# Shaping a minibinder against an HK97 gp10 family phage protein

Our target was a phage protein of the HK97 gp10 family, from a bacterial source, and the sequence we used may be just one domain of it.

Target sequence: MGTKVKVALYPNKIRKLQEIAQKAFELTVEAVLSDIRMSQTVPKNTGELERSGFVEIDVKKMVAKIIFDEPYARRLYWHPEYDFRQDKNQYAGGLWMQTYIDGEKRHFVKETYGKFLKQLGGGLVT

The site combined an exposed strand edge, a largely hydrophobic helical surface beside it, and a loop near the N terminus. The starting binder had 65 residues, arranged as a helix, two strands and a second helix.

Starting binder: DDKELLKILEKTTTFKIEAYDPEKGRYELVIQQQIDKKLLMKLLKEYMKKEEKKKKKKKKKKKKQ

Computed backbone of the complex, before any changes:
């Protein structure tokens, strides 16, 4: 039996912190989807592909998925060599999510999470 | 205080991000929150010690009134 940390000494604060962390994560994931749409990179004609984007979150595992659920999404995503119209989305092309993984926006998720933590820490604790 | 707990949470949290394409094995953007449990427990112990000291100081001030 090792020394236990007595985090339960502050059960109301820990519970509120967990709620803030979950909300910050949810807001962060929604912000990624919004950033994708604002980036004008998703192929766009009628806007169905861009509108088809949605978030699924498993709060027990703290895992989120951003999904573009159109039959042609996979084809367009992996074929950046196609000639995409750019009169509606200026940077329309494939690979519209890769920048968040290893590109210029690779820090976006962690930075956005930190911002929401600070905002929620000031506003949601009553 | 609550700001210290938020800083501890931010410092111990990272994210693993992957895309899923069925032709290459990934087609969704998957974001997984990861927590450094060892660092979290260390920082929480330090936080609890600071809060116990603050409570003892508040008790002494109230008894003097």
């Amino acid at each position: 039996m090792g020394t236990k940390v007595k985090v339960a000494l502050y059960p109301n604060k820990i519970r509120k912190l967990q709620e803030i962390a979950q909300k910050a994560f949810e807001l962060t994931v929604e912000a990624v989807l919004s950033d994708i749409r604002m980036s004008q990179t998703v192929p766009k004609n009628t806007g169905e592909l861009e509108r088809s984007g949605f978030v699924e979150i498993d709060v027990k595992k703290m895992v989120a998925k951003i999904i573009f659920d159109e039959p042609y999404a996979r084809r367009l995503y992996w074929h950046p060599e196609y000639d995409f119209r750019q009169d509606k989305n200026q940077y329309a092309g494939g690979l519209w999510m890769q920048t968040y993984i290893d590109g210029e926006k690779r820090h976006f998720v962690k930075e956005t999470y930190g911002k929401f933590l600070k905002q929620l820490g000031g506003g949601l604790v009553t | 205080d609550d700001k210290e707990l938020l800083k501890i949470l931010e410092k111990t949290t990272t994210f693993k991000i992957e895309a899923y394409d069925p032709e290459k094995g990934r087609y969704e953007l998957v974001i997984q929150q990861q927590i450094d449990k060892k660092l979290l427990m260390k920082l929480l112990k330090e936080y609890m010690k600071k809060e116990e000291k603050k409570k003892k100081k508040k008790k002494k001030k109230k008894k003097k009134q």

All structures and outcomes here were computer predictions, and none has been tested in the laboratory. Each design was built from, and compared with, the top-ranked sequence at that point, which we will call the parent.

## 1. Leu5Ile and Glu51Gln

We began with the binder's helices. Leu5, in the first, rested against the target's Lys13 and Leu17, while Glu51, in the second, met the target's Tyr10. Together, Leu5Ile and Glu51Gln were predicted to be neutral, so the parent stayed.

Ile5 kept both neighbours, as a hydrophobic residue of equal size might. Gln51 had no lasting contact, suggesting that this touch on Tyr10 contributed little in the starting design.

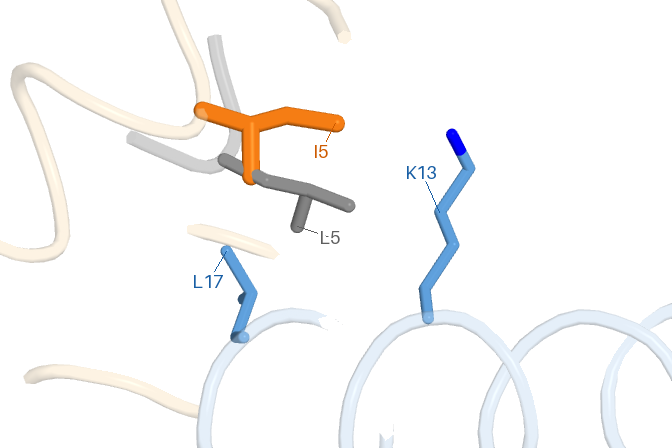
Leu5Ile beside the target's Lys13 and Leu17, with the old side chain gray, the new one orange and target residues blue. Each close-up shows one of several predicted models, with close polar atoms joined by dashes; the text follows the consensus of the predictions, so the two can differ.

## 2. Phe15Lys and Val30Ile

Phe15, on the binder's first strand, sat among the target's Phe25, Val109, Lys110 and Tyr113. Val30, on the second, only grazed target residues 63 to 65. With Phe15Lys and Val30Ile, the design ranked far worse.

The binder could no longer be placed reliably. Lysine was the likelier cause, since it put a charge where an aromatic ring had filled a greasy patch, though the two substitutions were not separated.

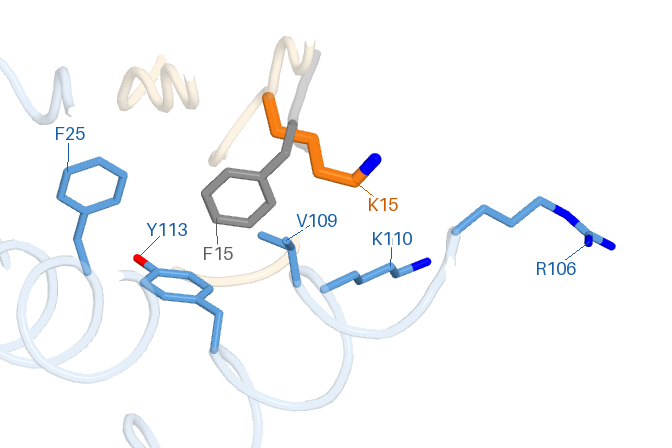
Phe15Lys with the target's Phe25, Arg106, Val109, Lys110 and Tyr113.

## 3. Asp21Ser and Pro22Val

In the loop between the binder's strands, Asp21 brushed the target's Trp78 and Pro22 brushed its Arg74. Asp21Ser with Pro22Val left the ranking essentially unchanged, and neither was kept.

Neither new residue held on to the target, although the binder's Tyr27 gained a hydrogen bond to Trp78. The original side chains had apparently offered little to lose.

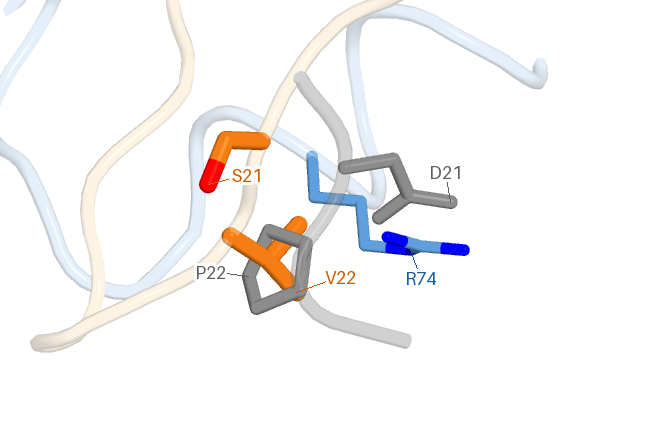
Asp21Ser and Pro22Val near the target's Arg74, with the old binder laid onto the new pose.

## 4. Asp21Leu and Lys55Asp

Asp21, at the fringe of the target's Trp78, now became leucine, and Lys55, which lay against the target's Tyr10, became aspartate. The modelled interaction got stronger, and this design became the parent.

Leu21 settled against the target's Tyr77 and Trp78, and binder residues 23 and 25 gained backbone hydrogen bonds to its Arg74. Asp55 made no persistent contact. Leucine could plausibly cover those aromatic rings as aspartate and serine could not, but Asp55 may also have helped, perhaps by easing repulsion in a lysine-rich helix.

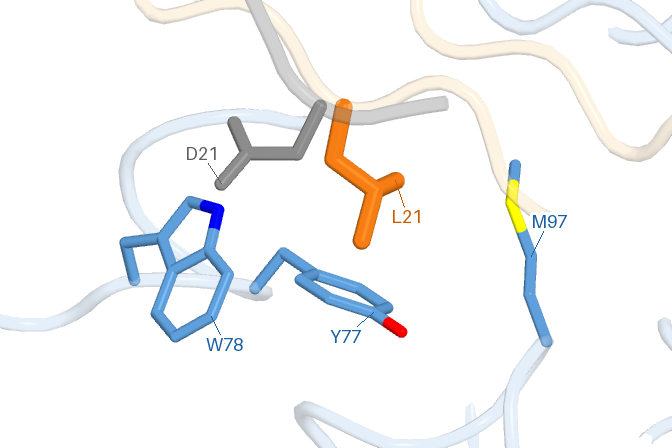
Asp21Leu with the target's Tyr77, Trp78 and Met97.

## 5. Leu9Met and Tyr27Trp

The binder's Leu9, in the first helix, nestled against the target's Leu17, Ala21 and Leu117. Tyr27, on the second strand, paired its backbone with the target's Phe68, contacted Arg74, Tyr77, Trp78 and Met97, and hydrogen-bonded to Trp78. Leu9Met with Tyr27Trp was predicted to be deleterious.

Met9 lost Leu117. Trp27, which has no hydroxyl, kept the packing and backbone pairing but lost the bond to Trp78. Either loss could have mattered.

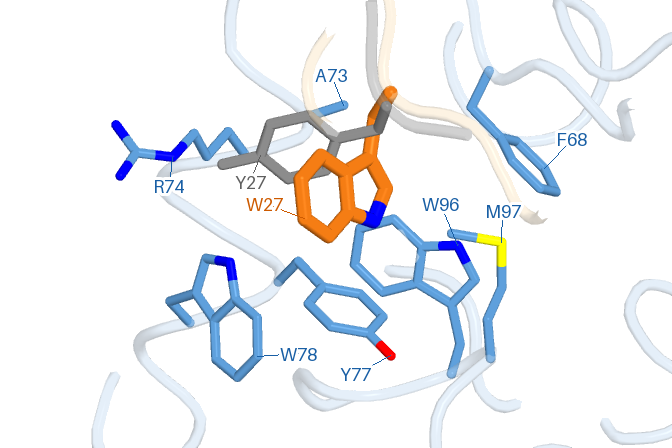
Tyr27Trp among the target's Phe68, Ala73, Arg74, Tyr77, Trp78, Trp96 and Met97.

## 6. Lys24Leu, Glu28Asp and Val30Ala

Glu28, on the binder's second strand, formed a salt bridge with the target's Lys65. Its neighbour Val30 skimmed the same target strand, and Lys24, in the loop, skimmed Arg74. After Lys24Leu, Glu28Asp and Val30Ala, the modelled interaction became much weaker.

No dependable binding arrangement emerged. Aspartate may have been too short for the bridge, and both aspartate and alanine favor strands less than the residues they replaced.

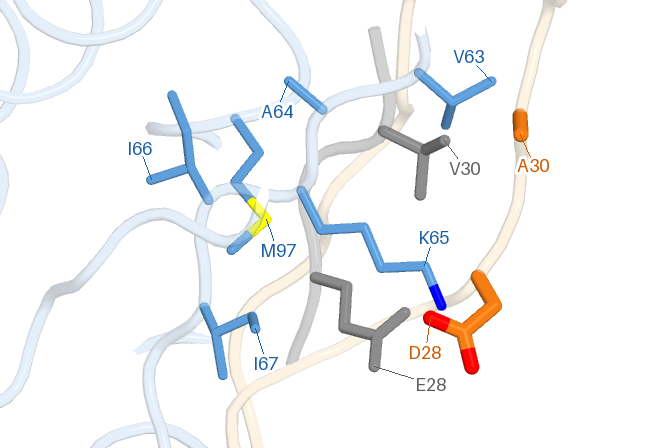
Glu28Asp and Val30Ala, laid onto the parent's pose, with the target's Val63 through Ile67 and Met97.

## 7. Leu6Ile, Tyr47Trp and Lys54Arg

Leu6, in the binder's first helix, touched the target's Ile20 and Gly121. In the second helix, Tyr47 just reached the target's Lys13, and Lys54 had no regular partner. The combination of Leu6Ile, Tyr47Trp and Lys54Arg ranked better and took over as parent.

Ile6 now lay against the target's Leu117, Lys118 and Gly121, and Trp47 against Tyr10 and Lys13, while Arg54 stayed free. The binder's Asp55 gained a hydrogen bond to Tyr10, and its Asp2 a salt bridge to Lys13. The larger ring and the reshaped helix contact both looked useful, but neither was tested alone.

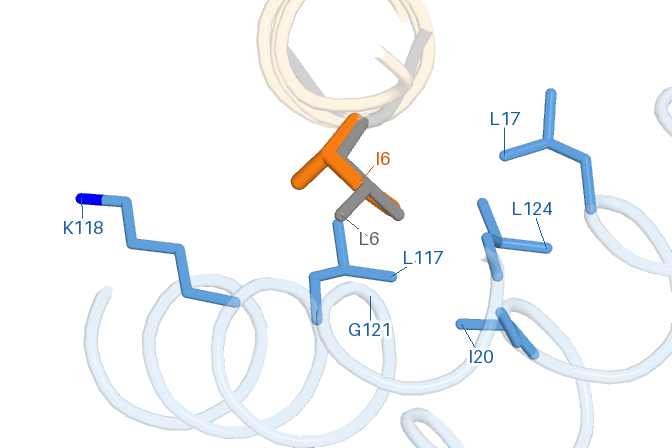
Leu6Ile with the target's Leu17, Ile20, Leu117, Lys118, Gly121 and Leu124.

## 8. Leu9Met and Lys62Pro

Leu9Met returned, replacing the leucine that met the target's Leu17, Ala21 and Leu117. It came with Lys62Pro, near the binder's C terminus, where lysine had no stable target contact. The pair was predicted to be strongly deleterious.

Met9 retained all three neighbours and Pro62 remained unengaged, so the contacts did not explain the drop. Flexible methionine might have fitted less snugly, or proline might have disturbed the helix.

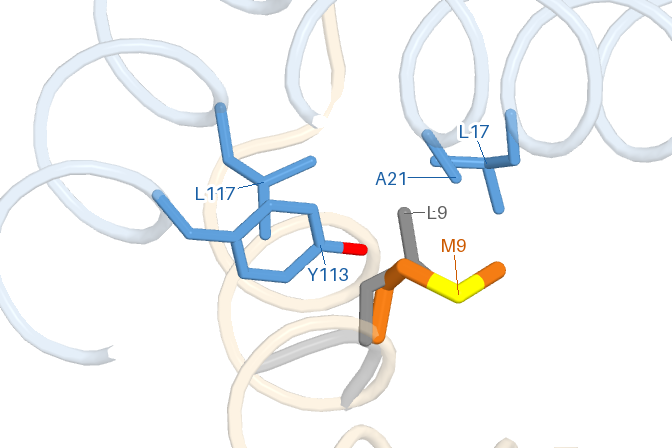
Leu9Met with the target's Leu17, Ala21, Tyr113 and Leu117.

## 9. Leu9Met, Ala19Gly and Tyr27Trp

Here Leu9Met and Tyr27Trp were joined by Ala19Gly, on the binder's first strand. Ala19 had lightly touched the target's Met97 and Ile101, Leu9 had occupied its hydrophobic patch, and Tyr27 had bonded to the target's Phe68 and Trp78. This design ranked far below the parent.

The binder adopted a different pose. Trp27 moved to the target's Phe54, Glu56, Ile67 and Asp69, giving up the Phe68 pairing, and Met9 met only Leu17 and Gln18. Glycine may have loosened the strand, adding to the effects of the other two substitutions.

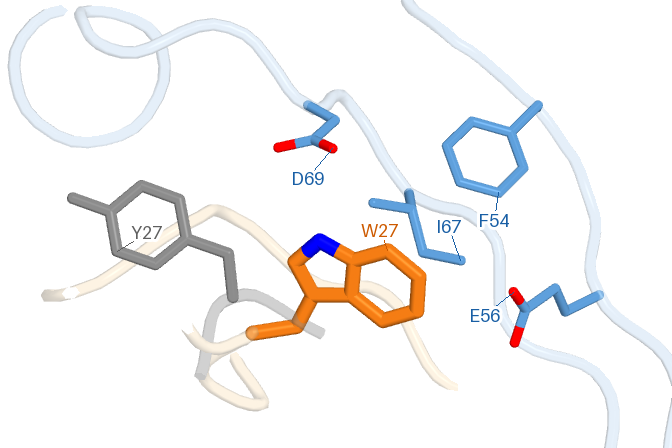
Tyr27Trp with the target's Phe54, Glu56, Ile67 and Asp69, the old binder laid onto the new pose.

## 10. Glu23Asp, Glu51Asp and Glu52Val

The binder's Glu51 and Glu52 both made hydrogen bonds involving backbone atoms with the target's Tyr10, and Glu51 also leaned on it. Glu23, in the loop, grazed the target's Arg74. Glu23Asp, Glu51Asp and Glu52Val together weakened the modelled interaction.

Asp51 still bonded to Tyr10, but Val52 scarcely reached it, the binder's Asp55 lost its bond there, and Asp23 drifted from Arg74. Aspartate and valine suit helices less than glutamate, which may have unsettled the grip on Tyr10.

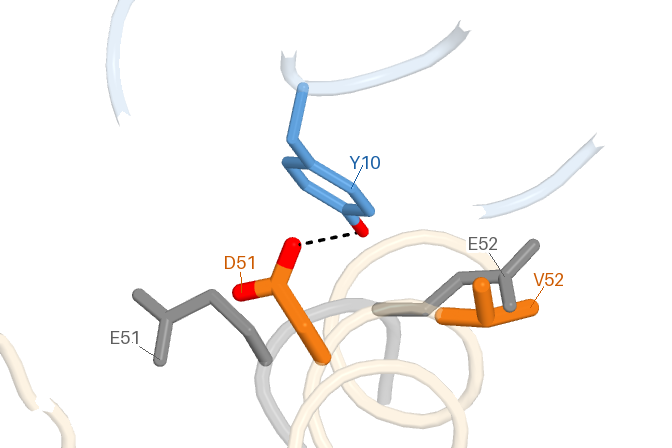
Glu51Asp and Glu52Val beside the target's Tyr10.

## 11. Glu23Met, Ile31Trp and Met48Phe

Ile31, on the binder's second strand, paired its backbone with the target's Ala64 and pressed against Val109. Met48, in the second helix, covered the target's Val7 and Leu9, and Glu23 was at the edge of Arg74. With Glu23Met, Ile31Trp and Met48Phe, the ranking fell steeply.

The pose changed. Met23 engaged Arg74, but Phe48 found no steady partner, and Trp31 shifted to the target's Met97 and Ile101, losing the Ala64 pairing. Tryptophan was probably a poor fit for isoleucine's space.

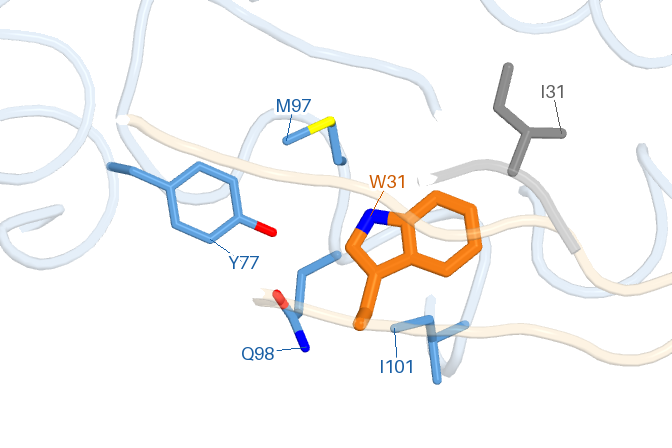
Ile31Trp with the target's Tyr77, Met97, Gln98 and Ile101, the old binder laid onto the new pose.

## 12. Tyr27Trp and Gln32Glu

Tyr27Trp was next paired with Gln32Glu, on the same binder strand. Tyr27 had contacted the target's Phe68, Arg74, Tyr77 and Trp78, and Gln32 its Val63. The modelled interaction got far weaker.

Glu32 stayed on Val63. Trp27 kept the backbone pairing and lay against Tyr77, Trp78 and Met97, but lost Arg74 and the hydrogen bond to Trp78. That suggested a role for the tyrosine hydroxyl, although a new charge beside valine could also have been costly.

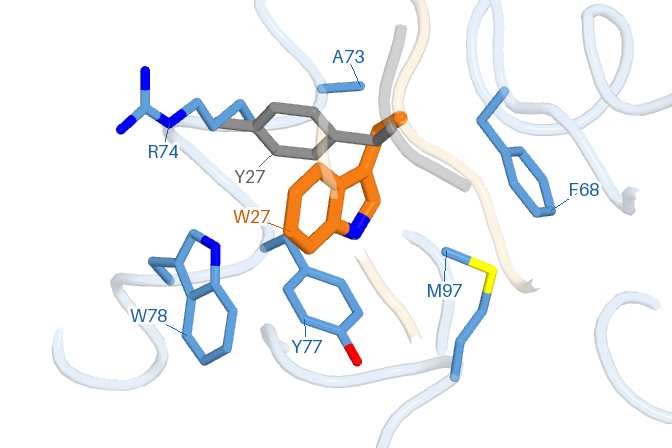
Tyr27Trp with the target's Phe68, Ala73, Arg74, Tyr77, Trp78 and Met97.

## 13. Arg26His and Tyr27Trp

Arg26, in the binder's loop, formed a salt bridge with the target's Glu56 and lay along Ile67 and Asp69, close to the like-charged Lys65. Arg26His accompanied Tyr27Trp, which again replaced the tyrosine bonded to the target's Trp78. The predicted effect was severely deleterious.

Shorter and mostly uncharged, His26 lost the bridge and only skirted Ile67 and Asp69. Trp27 again lacked the Trp78 bond. Every design containing Trp27 had now ranked worse, which cast suspicion on it even though it never came alone.

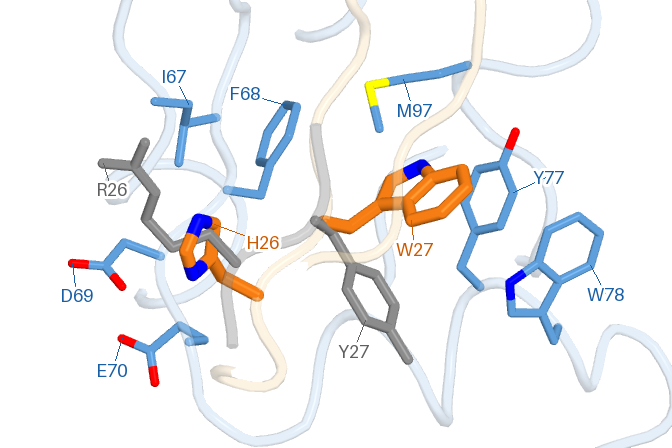
Tyr27Trp and Arg26His with the target's Ile67, Phe68, Asp69, Glu70, Tyr77, Trp78 and Met97.

## 14. Ile31Met and Glu52Asp

Ile31Met altered the binder residue that met the target's Ala64 and Val109, and Glu52Asp altered one that hydrogen-bonded to its Tyr10. The result ranked much worse than the parent.

The binder again took another pose, with Met31 on the target's Ile101 and Asp52 out of contact. Since methionine and tryptophan both coincided with loss of the Ala64 pairing, isoleucine's compact, strand-favoring shape may have mattered more than hydrophobicity alone.

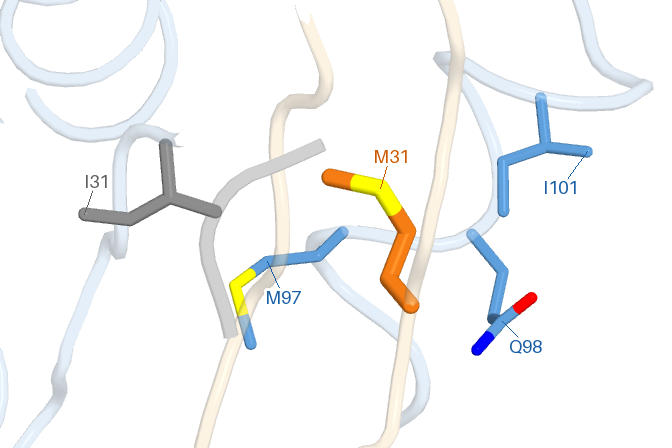
Ile31Met with the target's Met97, Gln98 and Ile101, the old binder laid onto the new pose.

## 15. Met41Gln, Met48Thr and Lys62Pro

Met41Gln, Met48Thr and Lys62Pro all fell in the binder's second helix. Of the old residues, only Met48 consistently touched the target, at Val7 and Leu9. The modelled interaction held about level, and the parent was retained.

Thr48 contacted the target's Leu9 and Tyr10, while Gln41 and Pro62 remained free, so position 48 seemed to accept a smaller residue. Because Pro62 was tolerated here, Met9 became the likelier cause of the drop in design 8.

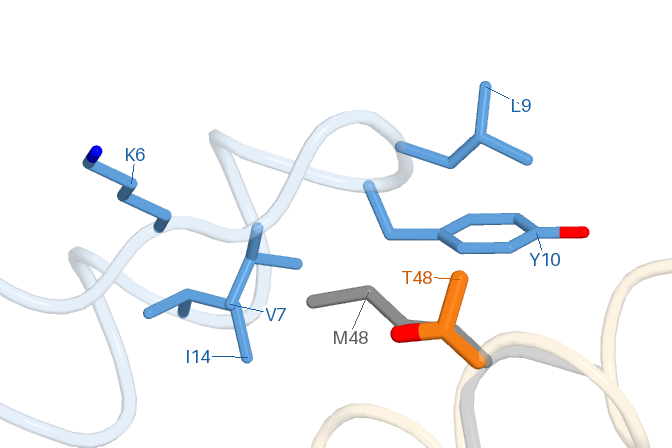
Met48Thr with the target's Lys6, Val7, Leu9, Tyr10 and Ile14.

## 16. Leu5Phe, Lys24Tyr and Glu28Lys

The binder's Leu5 touched the target's Leu17, Lys24 brushed Arg74, and Glu28 held the salt bridge to Lys65. Leu5Phe, Lys24Tyr and Glu28Lys were together predicted to be highly deleterious.

Phe5 stayed on Leu17, and Tyr24 made no lasting contact. Lys28 reached the target's Ile67 but placed a positive charge beside Lys65. Swapping attraction for repulsion was the most obvious explanation, though position 24 had changed here just as in design 6.

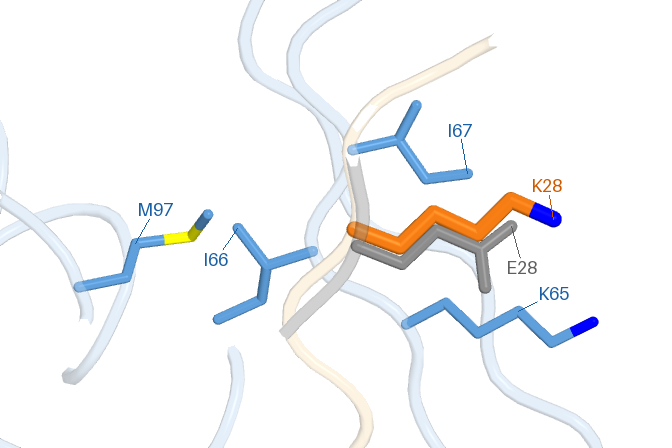
Glu28Lys with the target's Lys65, Ile66, Ile67 and Met97.

## 17. Glu10Lys and Leu29Ile

Glu10, in the binder's first helix, had a backbone hydrogen bond with the target's Lys110 and rested on Gly114. Leu29, on the second strand, paired with the target's Ile66 and also touched Met97, Tyr100 and Ile101. Glu10Lys with Leu29Ile ranked worse.

Lys10 kept Gly114 but lost the Lys110 bond, perhaps through charge repulsion. Ile29 preserved the pairing but, branching closer to the backbone, no longer reached Tyr100.

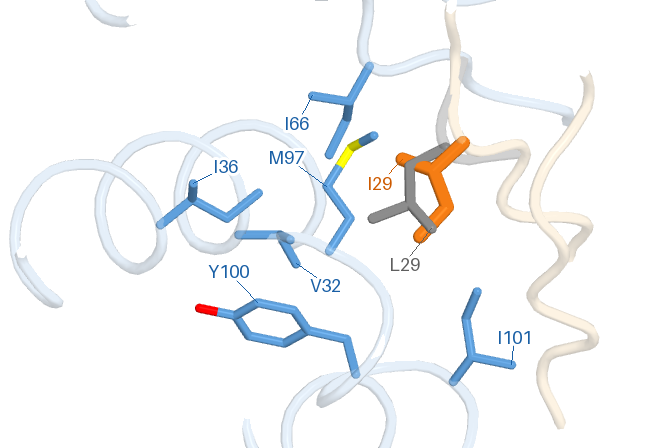
Leu29Ile with the target's Val32, Ile36, Ile66, Met97, Tyr100 and Ile101.

## What the predictions favored

Design 7 was the overall best, ranking far better than the start with a confidently predicted interface. It carried Asp21Leu and Lys55Asp from design 4, plus Leu6Ile, Tyr47Trp and Lys54Arg.

Final binder: DDKELIKILEKTTTFKIEAYLPEKGRYELVIQQQIDKKLLMKLLKEWMKKEEKRDKKKKKKKKKQ

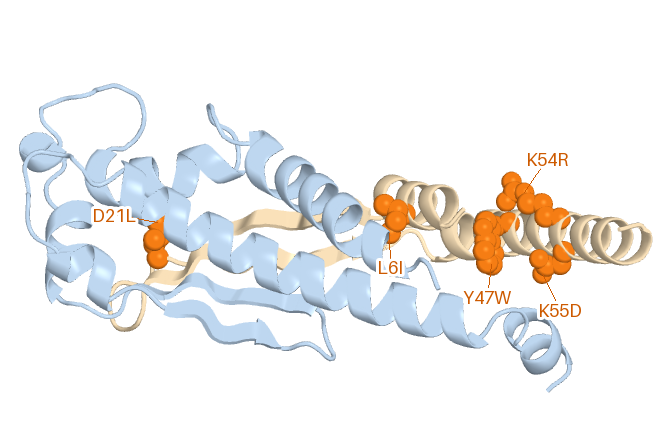
The whole final complex, with the target pale blue, the binder pale orange and side chains that differ from the start as orange spheres.

Substitutions always came in groups, so these preferences remain inferences. The predictions favored a binder strand whose residues 27, 29, 31 and 33 paired with the target's Phe68, Ile66, Ala64 and Met62. Along it, they favored tyrosine at 27 to bond with Trp78, glutamate at 28 facing Lys65, leucine at 29 and isoleucine at 31, preceded by arginine at 26 for Glu56.

Against the target's helices, the preferred binder residues were hydrophobic: Ile6 and Leu9 near Leu117, Phe15 between Phe25 and Tyr113, and Leu21 on Tyr77. The target's Tyr10 was best met by the binder's Trp47 and hydrogen bonds from positions 51, 52 and 55. Binder positions 22, 41, 48 and 62 appeared more forgiving.

The predictions argued against lysine at binder positions 10, 15 and 28, methionine at 9, tryptophan at 27, and methionine or tryptophan at 31. They favored preserving the close-fitting core and adding hydrophobic contact at its edges.